Researcher: A phenylalanine, with a proline beside it, marks the binding site on our target, Ribonuclease 3 from Bacillota.

The target sequence is MSEGRGLEKLKATLAAWQVPVEPALLEEAVTHSSYAYEHGTRSNERLEFLGDAVLELVISEKLFKDRAADPEGVLTRLRAALVCESTLAVWAGELALAEAVYLGRGEEAQGGRQRPALLADAVEALLGAVYLSGGLPAARALVERLAAPFWNGIEEIKTDCKTELQERLQQGGEVAIEYRVLTASGPDHARTFTVGLFVDGTERARGTGASKKEAEQEAACRLLQELGAG

The starting minibinder is NEGEEEIEEILEEIQQASKQLEYALSFAKDDKKQGDYKEMREFVKAAIFLLRALVRSIKKLIKLIKKAAKEKKKKKH

Predicted starting complex, target first:
Amino acid sequence: MSEGRGLEKLKATLAAWQVPVEPALLEEAVTHSSYAYEHGTRSNERLEFLGDAVLELVISEKLFKDRAADPEGVLTRLRAALVCESTLAVWAGELALAEAVYLGRGEEAQGGRQRPALLADAVEALLGAVYLSGGLPAARALVERLAAPFWNGIEEIKTDCKTELQERLQQGGEVAIEYRVLTASGPDHARTFTVGLFVDGTERARGTGASKKEAEQEAACRLLQELGAG
Amino acid sequence: NEGEEEIEEILEEIQQASKQLEYALSFAKDDKKQGDYKEMREFVKAAIFLLRALVRSIKKLIKLIKKAAKEKKKKKH
């Protein structure tokens, strides 16, 4: 009963957003593996696999077009922030996907409808289904609608790397953080700055940019990415 | 008329960002209850992005409201 109501709400949302999706593909996209196992049906896992690639492409395409002045390193960082599990789980909330997914009895009892990873996977699976139904234009429409709030804040992602790095490094105590200009090259009206980021006297990252500030932010972003992997 | 349409679009953007912010905070609260502080941090980061988007949209709305008020006052006199 709740599953039928949630799926109808999802269908209504997609229709209102003019996002085409074939009914059979939509049903597959909301079918968690636990349900598929119990009922001998196909799970959403293959659609998730496809949707992951589609999401990466659509976001990369938008960043490339809308951020023409930003270097590749900045684009890579912005994309990573947008296509992470937490972002996708938030999008699942807007789509009311928690009410639409089909879960097996055990998964349901364990609170699977509120699990960010499960919901994020369902968003990717939905994107796969939308792509198969209406091609890249349909997928782009869905992603751009969901990403609009994050897109309005995207400049702040770039600006925050230095602040975030300082907060992370100084959680363990006093740490000396220093940015040094290593080179300034190119013609006067198109200078490229290379900045080294030093932590307690040791160079940990480098960044480049059209200004010292941009190069410092890139260096900070690169070190943050390295630290987040650990 | 065009100004009114632009104001309506910004209000919808603000409502969408506010809705997504509520979900980000709800997930962060759930992560706190489960002791999942690493995941909680990621949702707080998402919330920060959404807050910044809200501030930007609200500033844009204020500008549009001031413009509309000027046009209405000018039209009366």

How do they meet?

Modeller: That pair is F150 and P149, on a mostly helical surface. The binder's first helix runs past E94 and P149, while its second reaches from S86 across F150 to E156. The binder has 77 residues, so every higher number belongs to the target. All structures and effects on binding here come from computation, not from experiment.

Researcher: What does F49I do on the second helix?

Modeller: It is expected to enhance affinity greatly, and this variant becomes the current lead. F49 packs against target F150 and I157; isoleucine keeps both and adds G153. Glycine has no side chain, so the compact, branched isoleucine probably settles closer to the target helix than a ring can.

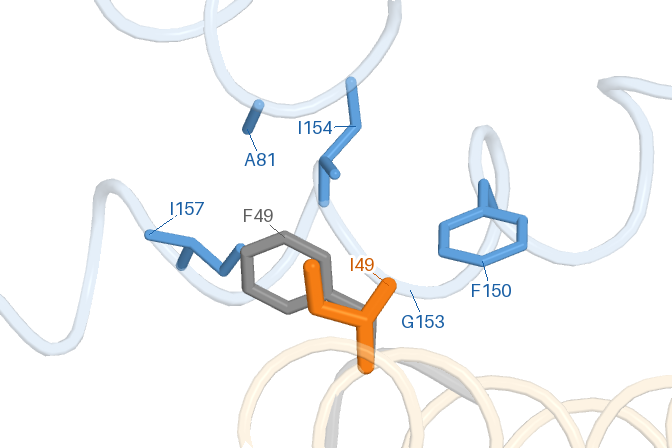
F49I near target F150, G153 and I157, with the old side chain gray, the new one orange and target residues blue. Each close-up shows one of several predicted models, with close polar atoms joined by dashes; the discussion ignores those that don't recur across predictions.

Researcher: And E13M, on the first helix?

Modeller: The modelled interface deteriorates sharply. The glutamate only grazes target N152, whereas methionine lies against P149. That exchange does not explain so large a loss.

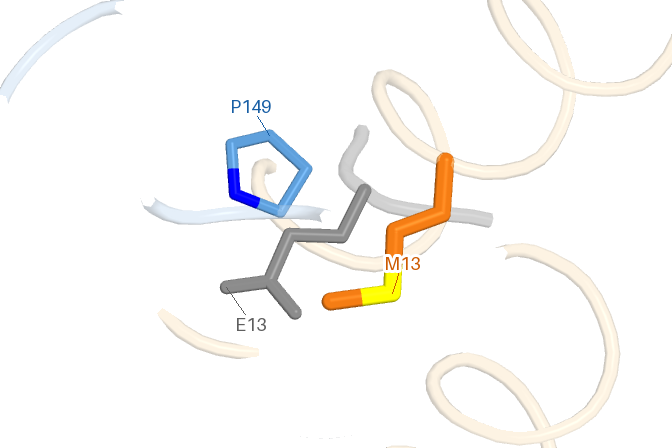
E13M near target P149, with the old binder laid onto the new pose.

Researcher: What about Q16R+Q20W?

Modeller: This pair is expected to reduce affinity greatly. Both glutamines hydrogen-bond to target E94, and they also bond to the backbone, Q16 at R145 and Q20 at L146. The variant cannot be placed reliably. Bulkier residues may disrupt that network, though this pair does not separate their effects.

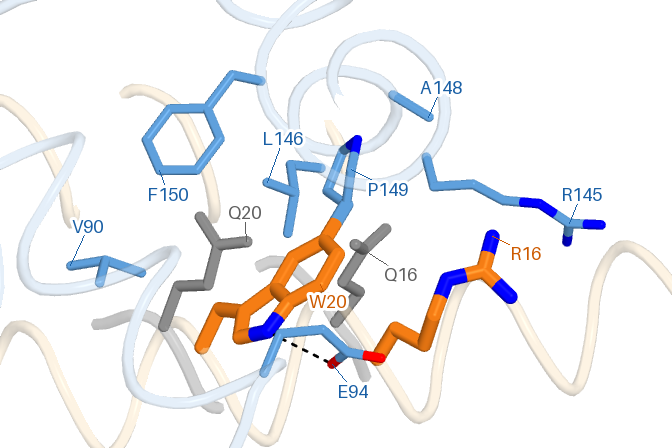
Q16R+Q20W near target E94, R145, L146 and P149.

Researcher: How does Q20N+R56F fare?

Modeller: The modelled interface deteriorates. Asparagine, one carbon shorter, touches only V90 and loses the bonds to E94 and L146, while binder Q16 loses its hydrogen bonds too. F56 rests against N152 but cannot bond to its backbone as arginine does. Either substitution could be responsible.

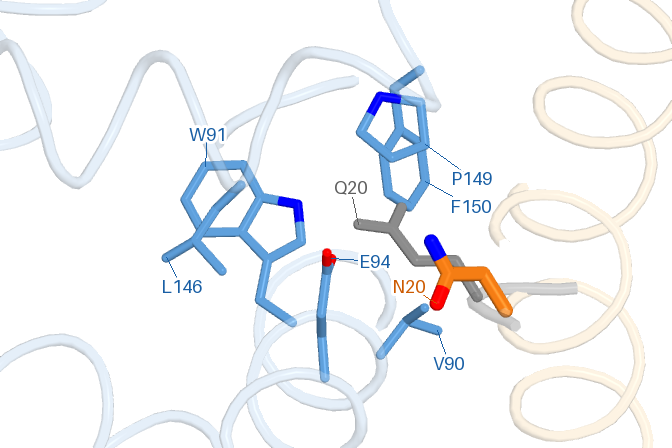
Q20N near target V90, E94 and L146.

Researcher: What happens with F43A+A46H?

Modeller: A large reduction in affinity is expected, and no dependable pose emerges. In the current lead, F43 covers target S86, A89, V90 and P116, and A46 sits against F150. Removing the ring may leave a gap, histidine may crowd F150, or both.

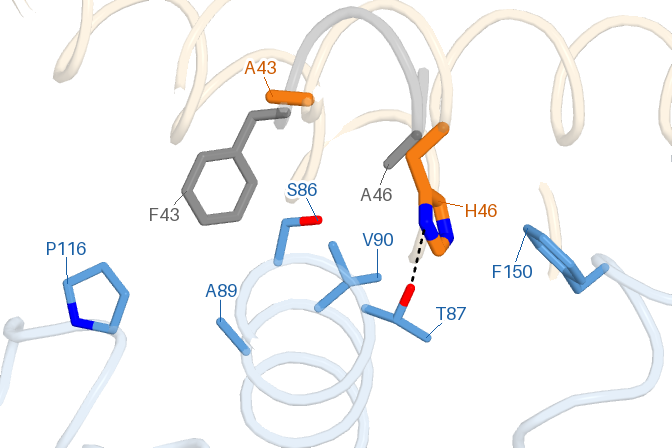
F43A+A46H near target S86, V90, P116 and F150.

Researcher: And A53L+R56A?

Modeller: The modelled interface deteriorates markedly. Position 53 trades contact with N152 for P149, and A56 touches E156 but gives up the hydrogen bond to the N152 backbone. Leucine's bulk or the missing bond might each contribute.

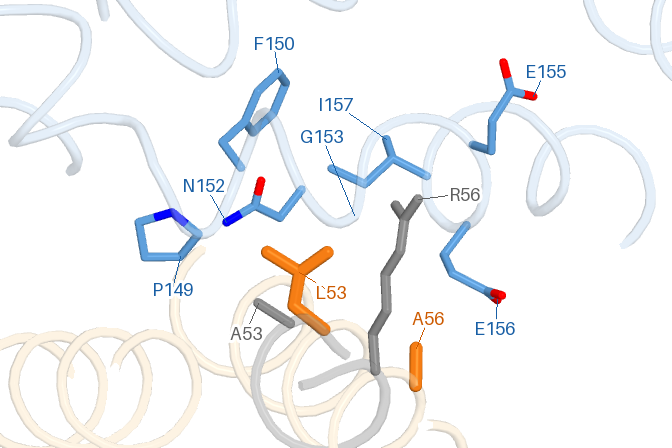
A53L+R56A near target P149, N152 and E156.

Researcher: What does R52A do?

Modeller: Expected affinity is essentially unchanged, so the current lead stays. Arginine only brushes G153, E156 and I157, and alanine packs against them. Binder K59 gains a salt bridge to E156 while R56 loses its backbone bond, so gains and losses may cancel.

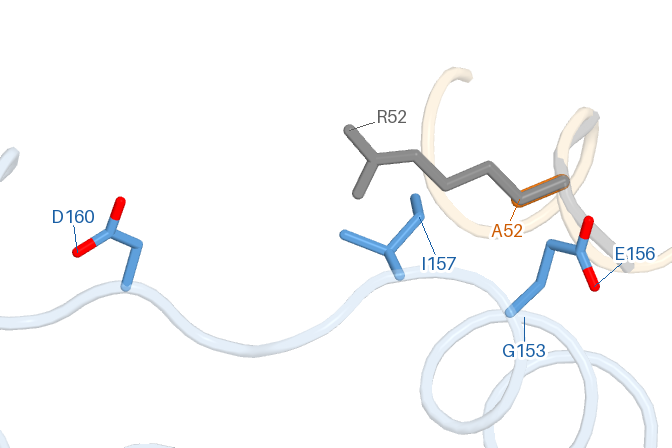
R52A near target G153, E156 and I157.

Researcher: How about K45F+I48K?

Modeller: The modelled interface improves, and both substitutions join F49I in the current lead. Neither old residue has a steady target contact. Now F45 packs against I157, and K48 forms a salt bridge with E156. A greasy ring facing isoleucine and a positive charge facing glutamate both make chemical sense, but their shares of the gain are unknown.

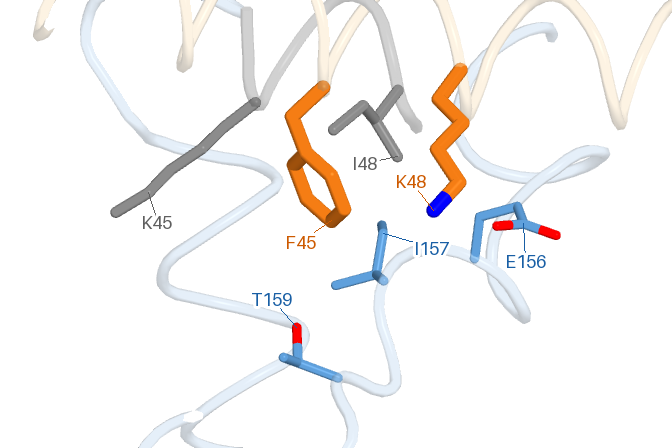
K45F+I48K near target E156 and I157.

Researcher: What comes of A24N+R52K?

Modeller: It is expected to reduce affinity substantially, leaving the binder's placement uncertain. In the current lead, A24 just reaches V90, and R52 lies along G153, E155 and E156, forming a salt bridge with E156. Lysine keeps the charge and alanine was tolerated there earlier, so suspicion falls on N24, although nothing isolates it.

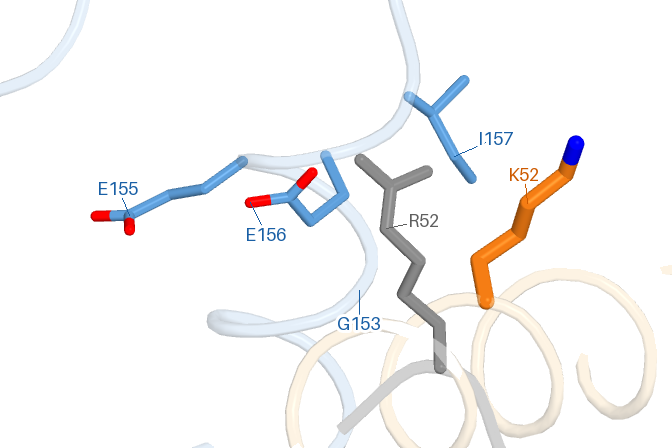
R52K near target G153, E155 and E156.

Researcher: And F43G+R52N?

Modeller: Here the modelled interface deteriorates severely. G43 keeps only a faint touch on S86, leaving the ring's former patch. N52 still meets G153 and E156, but without a salt bridge. Both variants lacking F43 fare badly, which suggests the ring matters, though each carries a second substitution.

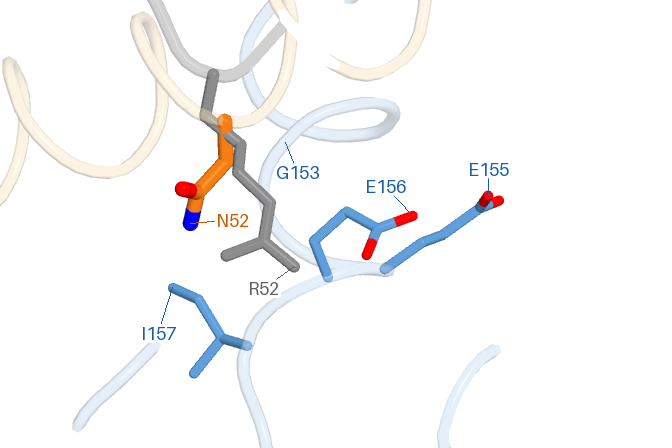
R52N near target G153, E155 and E156.

Researcher: What about Q16Y+Y23N?

Modeller: Expected affinity is greatly reduced. Y16 retains the R145 backbone bond but loses the one to E94. N23 bonds to the backbone of V90 instead of G93 and no longer packs against E94. Binder Q20 also loses its E94 bond, so the damage plausibly centres on that glutamate.

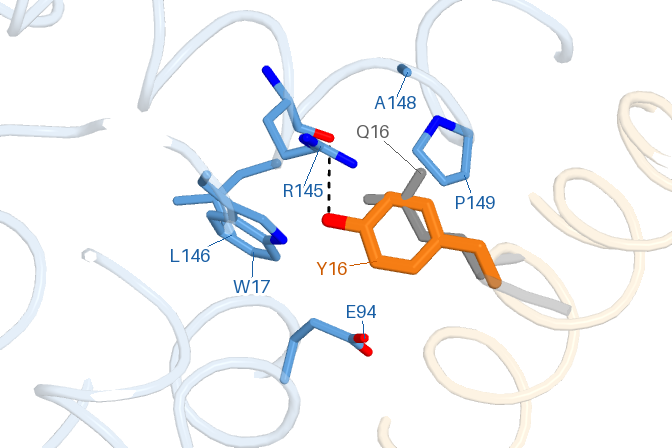
Q16Y near target E94, R145 and P149.

Researcher: What does K63R do?

Modeller: The modelled interface deteriorates, although neither residue holds a target contact. Elsewhere, binder K48 loses its salt bridge to E156 and R56 gains one to E155. The contacts do not reveal why this substitution causes that shift.

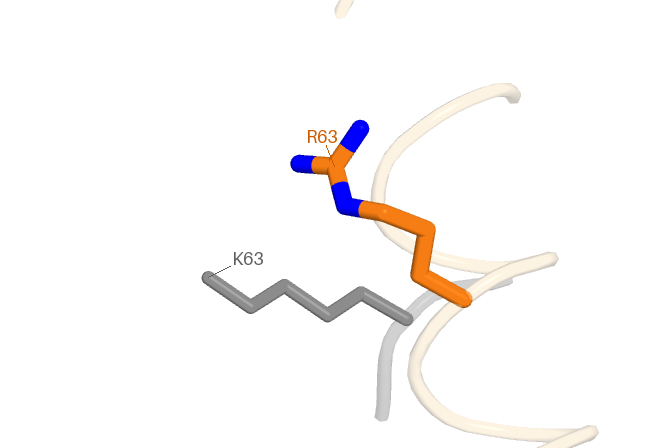
K63R, with no target residue close enough to be drawn.

Researcher: And E13M on the current lead?

Modeller: It is expected to reduce affinity. Here E13 hydrogen-bonds to N152, while methionine packs against A148 and P149, and the K48 salt bridge disappears. The lost N152 bond cannot be the whole explanation, since methionine also fares worse in the earlier lead, which lacks it.

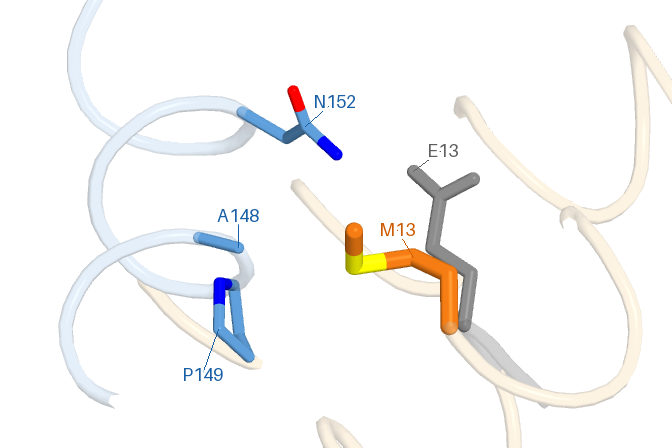
E13M near target A148, P149 and N152.

Researcher: How does F27P fare?

Modeller: The modelled interface deteriorates drastically, with no trustworthy pose. F27 packs against target A89, P116 and L119. Proline removes that ring and lacks the backbone NH that a helix uses, so both packing and helix shape may suffer.

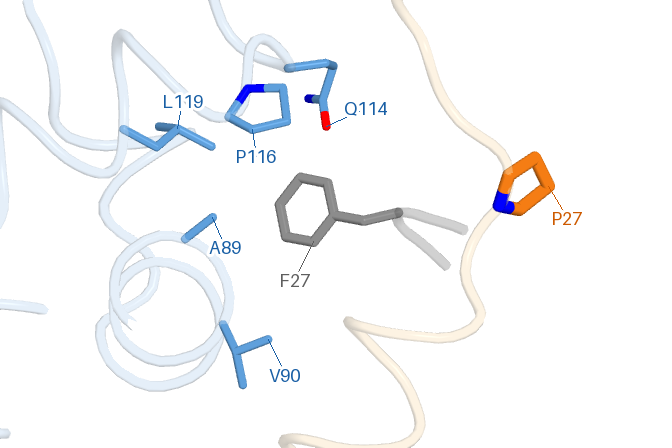
F27P near target A89, P116 and L119, with the variant laid onto the earlier design's pose.

Researcher: What about Q20W alone?

Modeller: It is expected to reduce affinity greatly, and the binder again has no reliable placement. Q20 fits among V90, E94 and P149, bonding to E94 and the L146 backbone. Tryptophan probably cannot reproduce that geometry, which could suffice to explain the Q16R+Q20W result.

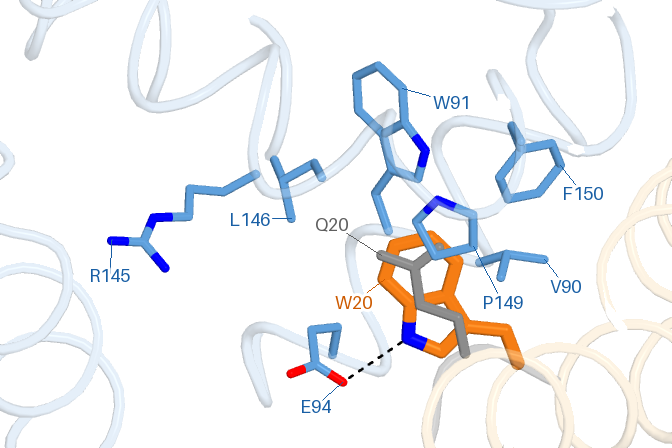
Q20W near target V90, E94, L146 and P149.

Researcher: And F45H+K48Y?

Modeller: The modelled interface deteriorates. H45 has no steady contact where phenylalanine meets I157, and Y48 only skims E156 where lysine forms a salt bridge. The pair undoes the contacts gained with K45F+I48K, supporting their joint value without separating them.

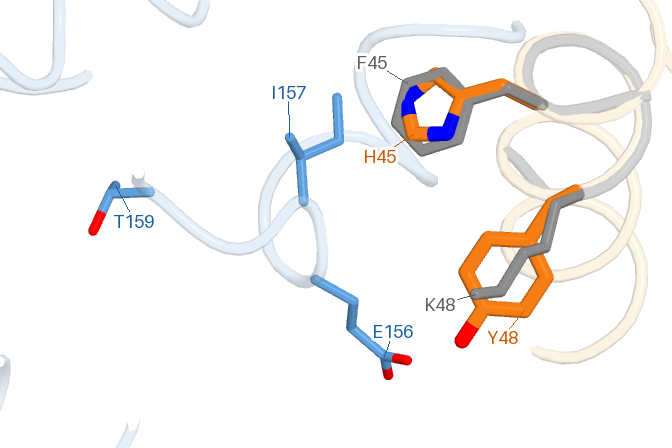
F45H+K48Y near target E156 and I157.

Researcher: Which design comes out best overall?

Modeller: The one carrying K45F+I48K+F49I. It is expected to enhance affinity greatly over the start, and its interface is modelled with confidence.

Its sequence is NEGEEEIEEILEEIQQASKQLEYALSFAKDDKKQGDYKEMREFVFAAKILLRALVRSIKKLIKLIKKAAKEKKKKKH

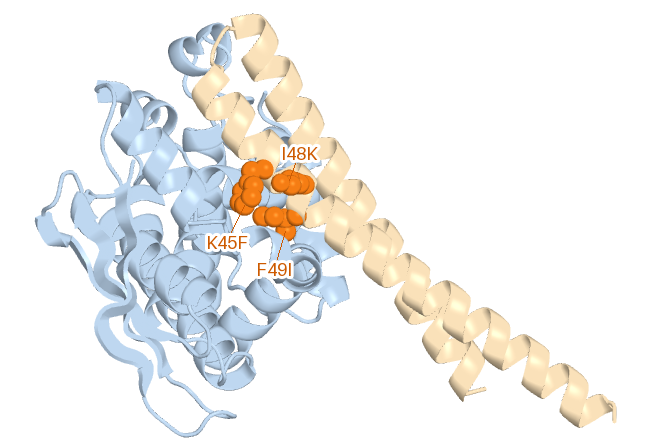
The final complex, with the target pale blue, the binder pale orange and side chains that differ from the start as orange spheres.

Researcher: So what does this target want from a binder?

Modeller: On the first helix, the predictions favor glutamines at 16 and 20, bonding to target E94 and nearby backbone, with Y23 alongside and glutamate rather than methionine at 13. They favor aromatic rings at binder 27 and 43 over the patch around A89 and P116.

On the second helix, the clearest preference is isoleucine at 49, against target F150, G153 and I157. F45 and K48 are favored together, offering a hydrophobic face to I157 and a positive charge to E156. Keeping alanines at 46 and 53 and arginine at 56 looks prudent, though that evidence comes from paired substitutions.

The predictions argue against tryptophan at 20, proline at 27, arginine at 63 and, less certainly, tiny residues at 43. They also discourage trading hydrogen bonds or salt bridges for nonpolar contact around E94 and N152, or at binder 48.